Designing a nanobody against an acyl carrier protein

The target is an acyl carrier protein from Planctomycetota: MDNPSQLANLEAAESKIIEYLKKIVGGAPRPDDSLAVLGVDSVAMAELTFELEKQFSIQIDDDILDVDTIRELTHYVLSRQKQ

The starting nanobody, numbered sequentially along its chain, is: QVQLQESGGGLVQPGGSLRLSCAASGSTFTFNIMGWYRQDPGKGRELVALIFVGGKAGYAGSVKGRFTISRDNAKNTVYLEMSSLKPEDTAVYYCNAVYSTRYGGPEPFWGQGTQVTVSS

Predicted complex (target, then binder):
Amino acid sequence: MDNPSQLANLEAAESKIIEYLKKIVGGAPRPDDSLAVLGVDSVAMAELTFELEKQFSIQIDDDILDVDTIRELTHYVLSRQKQ
Amino acid sequence: QVQLQESGGGLVQPGGSLRLSCAASGSTFTFNIMGWYRQDPGKGRELVALIFVGGKAGYAGSVKGRFTISRDNAKNTVYLEMSSLKPEDTAVYYCNAVYSTRYGGPEPFWGQGTQVTVSS
Repeated sequence: MDNPSQLANLEAAESKIIEYLKKIVGGAPRPDDSLAVLGVDSVAMAELTFELEKQFSIQIDDDILDVDTIRELTHYVLSRQKQ
Repeated sequence: QVQLQESGGGLVQPGGSLRLSCAASGSTFTFNIMGWYRQDPGKGRELVALIFVGGKAGYAGSVKGRFTISRDNAKNTVYLEMSSLKPEDTAVYYCNAVYSTRYGGPEPFWGQGTQVTVSS
């Protein structure tokens, strides 16, 4: 069970990621939505990785392809920030 | 000027195999992501597969287990190995490559397409 500080950090990062995804693929993305179902193709993936690296000061690697949902993407991003 | 040229399309019977190639010329850089899309007449292009510069690949559900994407970074070339082909795989296949820098943002490039027809 996550502690309150970790949950708040997750929610803040997730909200920011959702905002970017809305700009890239439109609609109203939600945490349980699959990136593939949202239509994240090669162009959208390039845009997403560019913005995530910039905003979170991280390096994205090929392991991003193991990510299915926005919630999982958020955890992936936070895991790269702890470096 | 960057140009993408597809090859390897053709007519094949159901259950057959084809290997598509796409070579990029006119660039001095390695693309961040390369991929294959396909399009039926009168419809939009759909992603078939993509591959990151490090070699990890993603696939549309309809082609998982039958198609394999790969790339040769030294030749700026991406490949699509297609096996167990079905009539619904019939389409024009387009090569895509995306270049991005930390300062320039993503820039996509597209090939002209190669026809794949799966028919008895």

All structures and binding effects here are computed, not measured.

The binder's CDR3 residue Pro106 rests against the target's Ala46, Glu47 and Phe50. Suppose Pro106→Asn were present. Would binding suffer? Yes, it is predicted to be far poorer. No reliable bound structure emerges. A flexible, polar side chain probably fits this largely nonpolar helix face less well than a rigid ring.

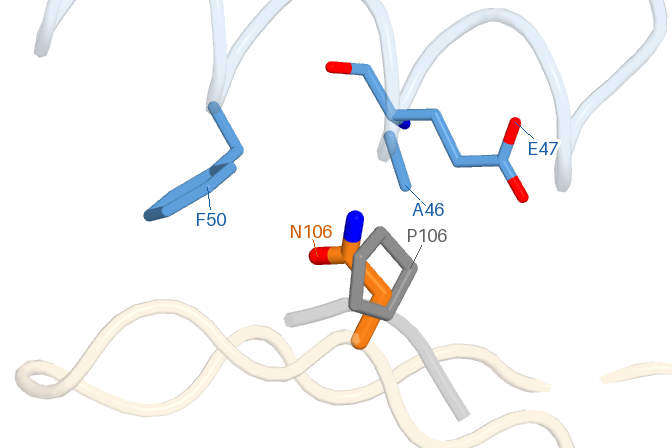
Pro106→Asn beside target Ala46, Glu47 and Phe50, with the old side chain gray, the new one orange and target residues blue. Dashes in these pictures mark polar contacts in a single prediction; some don't hold up in repeat predictions, and the text doesn't count them.

The binder's Val98 touches the target's Val43 and Ala46, next to the patch under Pro106. Following Val98→Thr and Pro106→Ala, how does it compare with the working design? Predicted binding is far worse. Its placement becomes uncertain. Both changes remove nonpolar surface, but this step cannot separate their effects.

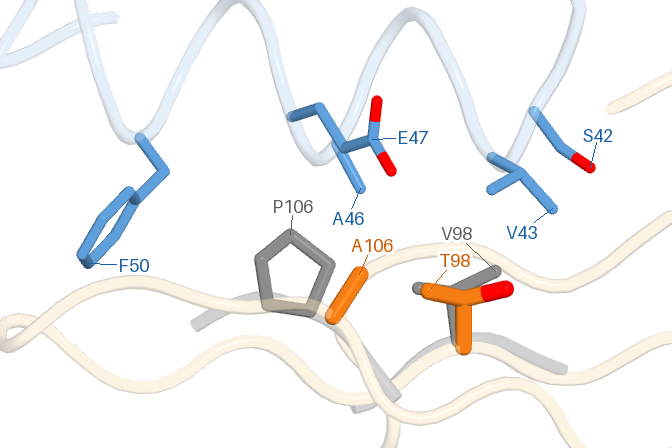
Val98→Thr and Pro106→Ala overlaid on the earlier pose, with target Val43, Ala46 and Phe50.

In CDR2, Lys56 forms salt bridges with the target's Asp63 and Asp66, leans on Asp62 and Leu65, and makes a backbone hydrogen bond to Asp62. Should Lys56→Asp be considered a downgrade? Yes, a large one in the model. No dependable binding geometry remains, likely because a negative charge now faces a cluster of aspartates.

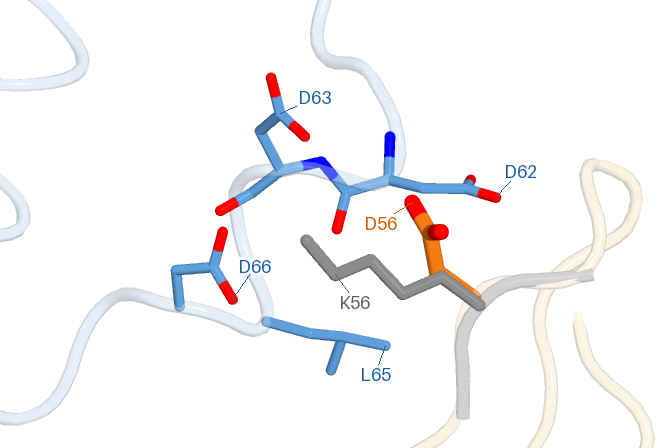
Lys56→Asp overlaid on the earlier pose, with target Asp62, Asp63, Leu65 and Asp66.

Neighboring Ala57 only grazes the target's Leu65. Does Ala57→Arg weaken the binder? Yes, greatly, by prediction. The complex cannot be modelled reliably, and so faint an original contact does not explain why. Positive charge near the acidic patch is apparently not enough.

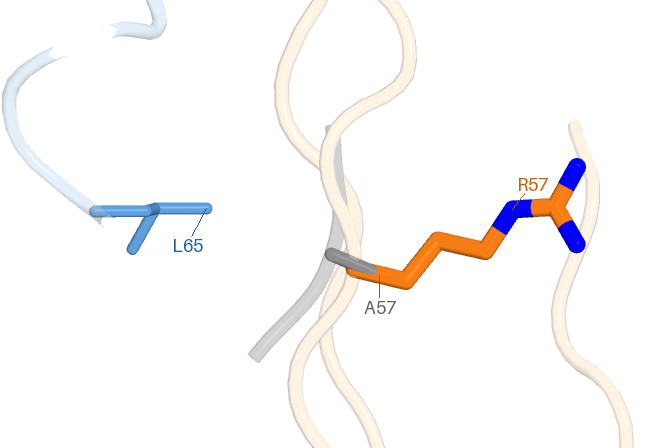
Ala57→Arg near target Leu65.

Also in CDR2, Leu50 sits against the target's Ser42 and Leu65, and the Gly55 backbone hydrogen-bonds to target Asp62. If the working design acquires Leu50→Ser and Gly55→Asp, which way does binding move? Sharply downward, the model suggests. It finds no convincing arrangement. Lost hydrophobic contact, charge repulsion or both could be responsible.

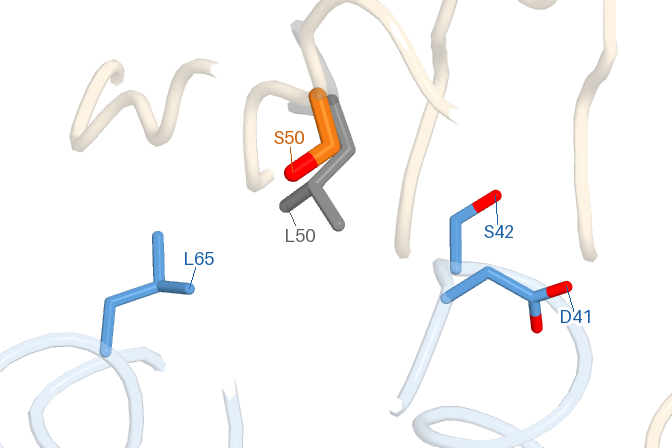
Leu50→Ser with target Asp41, Ser42 and Leu65.

Ser100, in CDR3, brushes the target's Phe50. Would Ser100→Ala outcompete the working design? Plausibly not; they are predicted to be evenly matched. Alanine makes no lasting contact, suggesting that the serine hydroxyl contributes little. The starting sequence remains the working design.

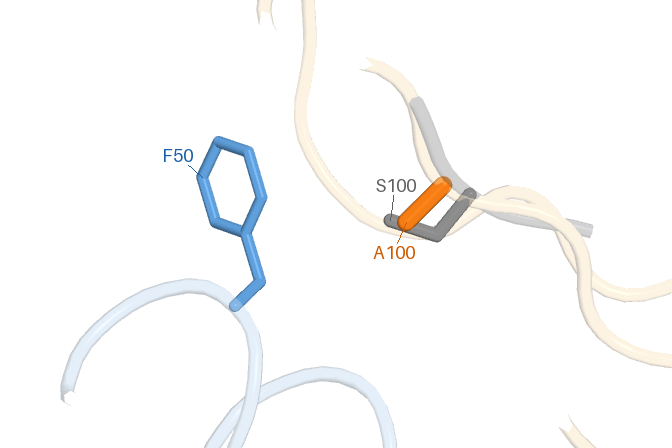
Ser100→Ala near target Phe50.

The CDR2 residue Phe52 nestles among the target's Met45, Asp62, Ile64 and Leu65. Suppose Phe52→Trp were present. Would this be a poorer binder? Yes, by prediction. The binding mode becomes unclear, perhaps because the larger indole overfills a site that suits a phenyl ring.

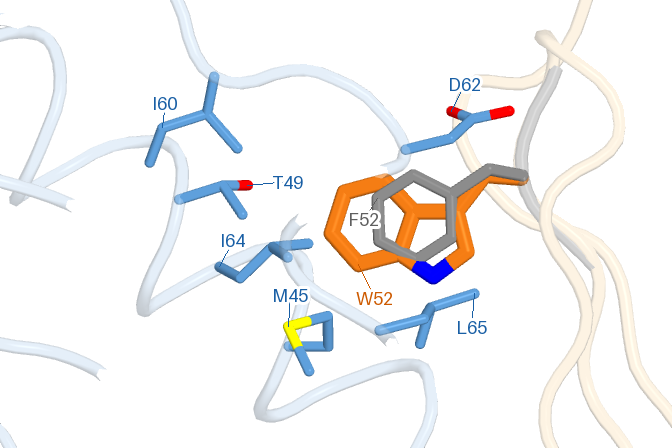
Phe52→Trp overlaid on the earlier pose, with target Met45, Asp62, Ile64 and Leu65.

The next step pairs Phe52→Trp with Val98→Arg, replacing the valine that meets the target's Val43 and Ala46. How does this variant compare with the working design? It is expected to bind worse. Again there is no trustworthy structure. Tryptophan alone already does harm, so little can be concluded about arginine except that it brings no rescue.

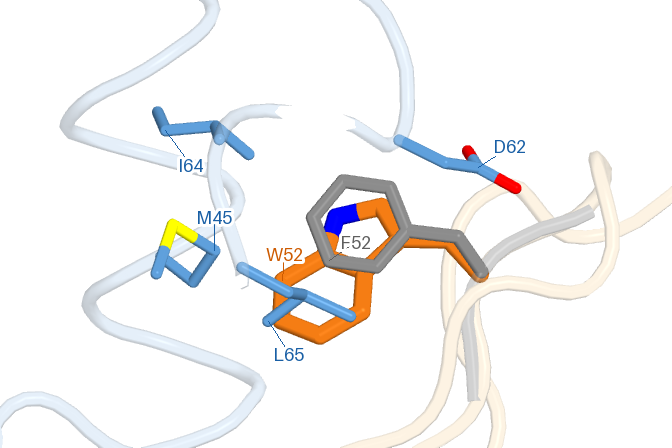
Phe52→Trp overlaid on the earlier pose, with target Met45, Asp62, Ile64 and Leu65.

Gly104, in CDR3, has no regular contact with the target. We would like to know whether Gly104→Asp is a downgrade. No, it is a predicted upgrade, and it is kept. The aspartate just reaches target Phe50, while binder Gly55 loses its hydrogen bond to Asp62. These contacts do not explain the gain; replacing glycine may steady the loop.

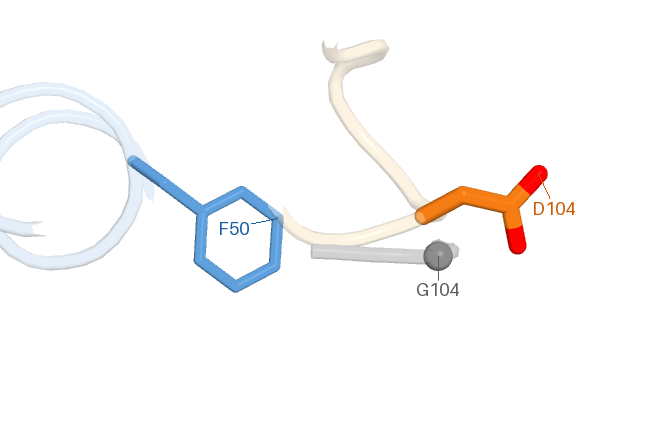
Gly104→Asp near target Phe50.

Ser100 still lies at the edge of the target's Phe50. Does Ser100→Arg make the binder weaker? No, stronger in the model, and the change is carried forward. Arginine lies along the target's Thr49 and Phe50, hydrogen-bonds to Thr49 and forms a salt bridge with Glu53. Its length and charge probably reach partners that serine and alanine cannot.

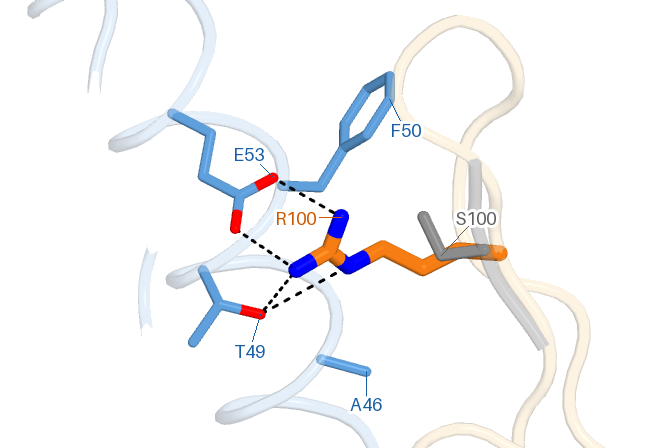
Ser100→Arg with target Ala46, Thr49, Phe50 and Glu53.

If the working design acquires Phe52→Gly, removing the ring held among target Met45, Asp62, Ile64 and Leu65, where does binding go? Downward, according to the prediction. Glycine only skims Asp62 and Leu65, and added contact between binder Lys56 and target Asp66 does not compensate. With larger and smaller residues both losing, phenylalanine seems well sized here.

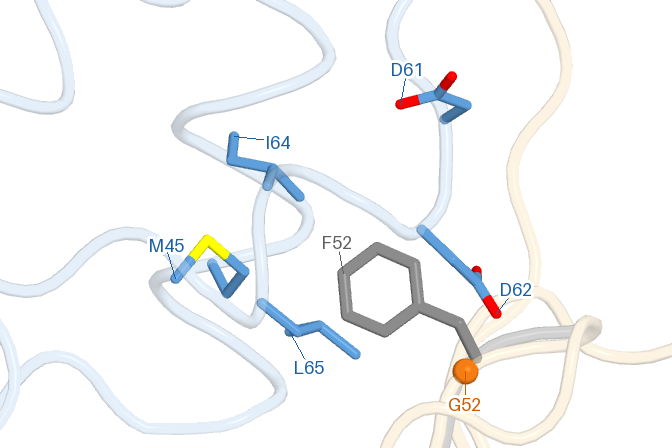
Phe52→Gly with target Met45, Asp62, Ile64 and Leu65.

The backbone of CDR2's Gly54 now hydrogen-bonds to the target's Asp62, and binder Asp104 grazes Phe50. Would a variant with Gly54→Ile and Asp104→Glu outcompete the working design? No, it is predicted to lose heavily. Isoleucine touches Asp62 without the hydrogen bond, and glutamate still only grazes Phe50. A branched, nonpolar residue may suit this acidic surface poorly, though either change could be to blame.

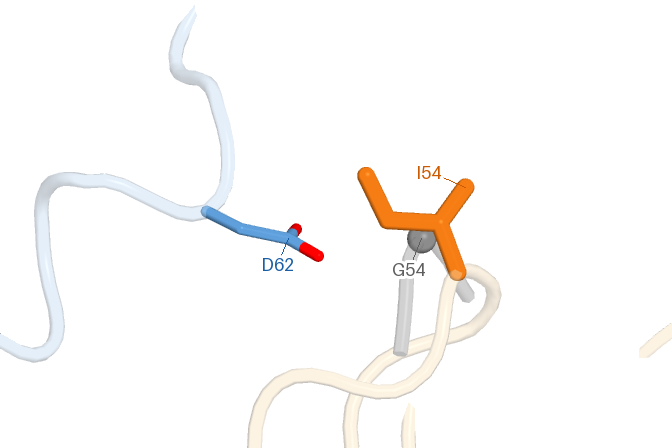
Gly54→Ile beside target Asp62.

Suppose instead that Gly54→Gln comes with Tyr103→Glu, at a CDR3 position in faint contact with the target's Phe50. Would binding be poorer? No, it is computed to be better, and both changes stay. Glutamate keeps the faint contact, and glutamine rests on target Asp62. The backbone hydrogen bond disappears here too, so it seems dispensable. A flexible, polar side chain may suit position 54, but neither change is tested alone.

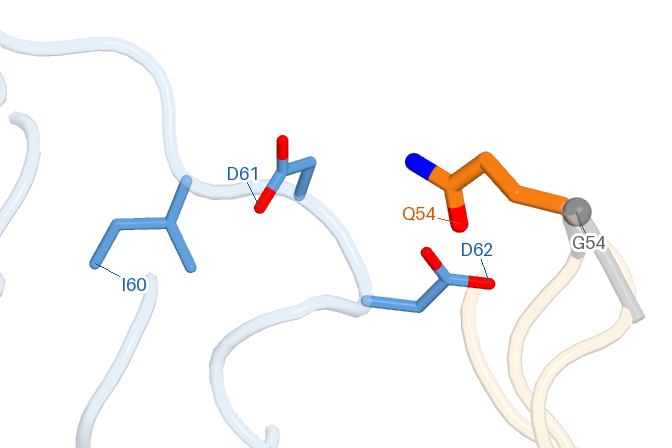
Gly54→Gln with target Ile60, Asp61 and Asp62.

In CDR3, Thr101 lightly touches the target's Phe50, and Pro108 its Val43. Following Thr101→Ile and Pro108→Trp, how does the binder compare? Its predicted binding is far worse than the working design's. It has no well-defined position on the target. Such light contacts explain little, though added bulk or the loss of proline might distort the loop.

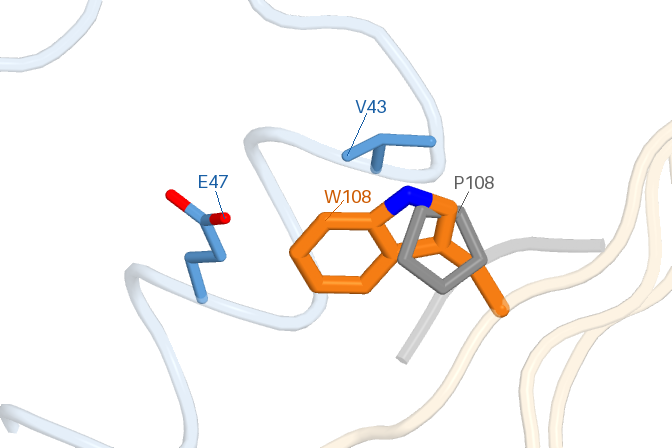
Pro108→Trp near target Val43 and Glu47.

Is Pro106→Ala on its own, trimming the ring that meets target Ala46, Glu47 and Phe50, a downgrade? Yes, a large predicted one. Alanine keeps Ala46 and Glu47 but loses Phe50. The binder's Val98 and Pro108 settle against target Ser42 and Val43, respectively, while its Gln54 leaves Asp62 and its Arg100 no longer lies along Thr49. As with asparagine, the likely loss is the ring's fit and rigidity. This change could also account for the earlier result with Val98→Thr.

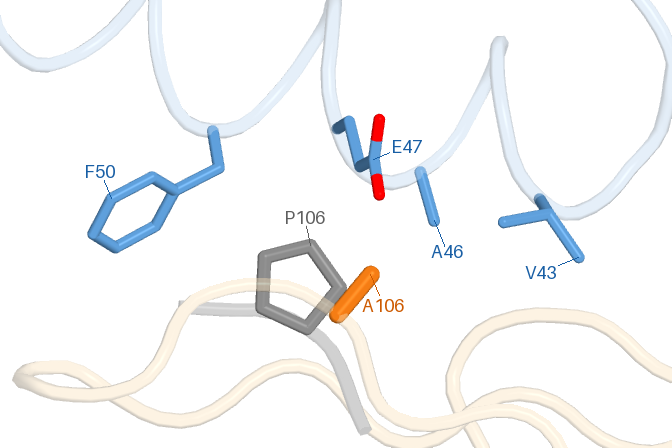
Pro106→Ala with target Val43, Ala46, Glu47 and Phe50.

Pro108 has only that marginal contact with the target's Val43. Does Pro108→Asp weaken the binder? Yes, it is modelled as much weaker. Aspartate presses against Val43 and binder Val98 gains target Ser42, but the framework's Tyr37 loses its hydrogen bond to target Asp41. Binder Leu47 also leaves Asp41, and Gln54 leaves Asp62. Proline may hold a loop shape on which these other contacts depend.

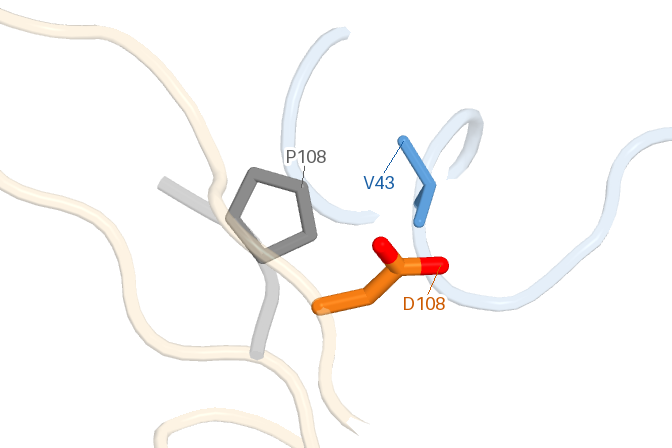
Pro108→Asp beside target Val43.

In CDR2, Val53 makes no consistent contact, and Gly58 just reaches the target's Leu65. If the working design acquires Val53→Ala and Gly58→Ser, which way does binding move? Upward, by prediction, and both are retained. Alanine stays clear of the target, while serine sits more fully against Leu65. That small added contact may help, although an indirect effect of alanine cannot be excluded.

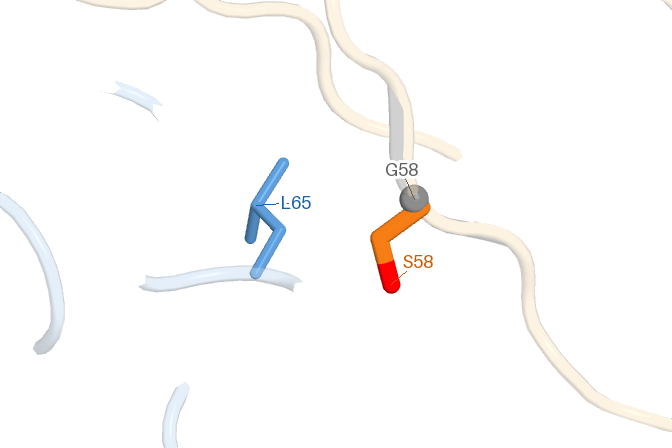
Gly58→Ser beside target Leu65.

Binder Ser58 now rests on the target's Leu65, and Lys56 still pairs with Asp63 and Asp66. Would a variant with Lys56→Arg and Ser58→Phe outcompete the working design? No, it is expected to fall far behind. No credible complex is found. The positive charge is preserved, so crowding by either larger side chain is a plausible cause.

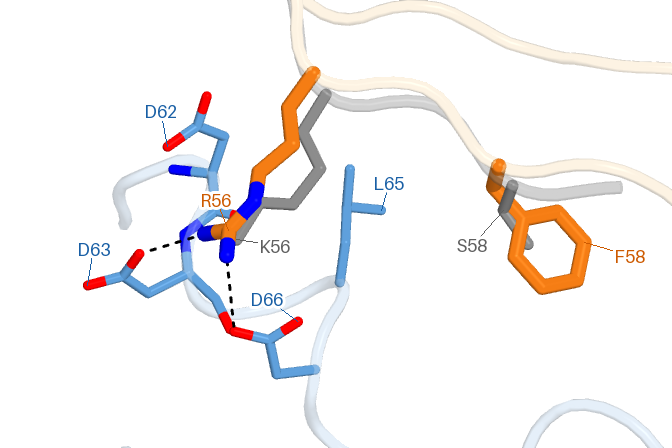
Lys56→Arg and Ser58→Phe with target Asp62, Asp63, Leu65 and Asp66.

The best design carries Val53→Ala, Gly54→Gln, Gly58→Ser, Ser100→Arg, Tyr103→Glu and Gly104→Asp. It is predicted to bind far better than the start, with a confidently modelled interface, and its sequence is: QVQLQESGGGLVQPGGSLRLSCAASGSTFTFNIMGWYRQDPGKGRELVALIFAQGKASYAGSVKGRFTISRDNAKNTVYLEMSSLKPEDTAVYYCNAVYRTREDGPEPFWGQGTQVTVSS

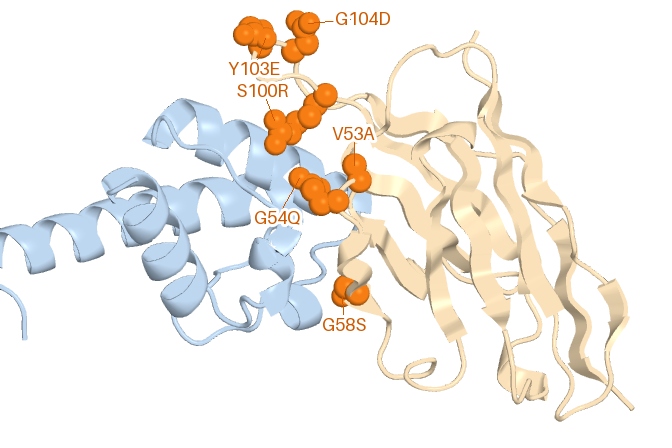
The final complex, with the target pale blue, the binder pale orange and side chains that differ from the start as orange spheres.

The predictions favor closely fitting nonpolar side chains at the center of the site: binder Phe52 and Leu50 around target Leu65, Ile33 on Met45 and Ala46, and Val98 and Pro106 along the helix bearing Val43, Ala46 and Phe50. Polar contacts hold the target's Asp41 and Ser42, with binder Tyr37 hydrogen-bonding to both and Asn96 to Ser42, while Leu47 rests on Asp41. Ile33 and these three residues are never varied.

At the acidic edges, the predictions favor well-placed positive charge. Binder Lys56 pairs with target Asp63 and Asp66, and Arg100 and Arg102 pair with Glu53, with Arg102 also bonding to the target's Ile58 backbone. Aspartate is favored at binder position 104, and polar residues at 54, 58 and 103 have support only from paired changes. The computed results argue against resizing Phe52, reversing the charge at 56, putting arginine at 57, or replacing either Pro106 or Pro108.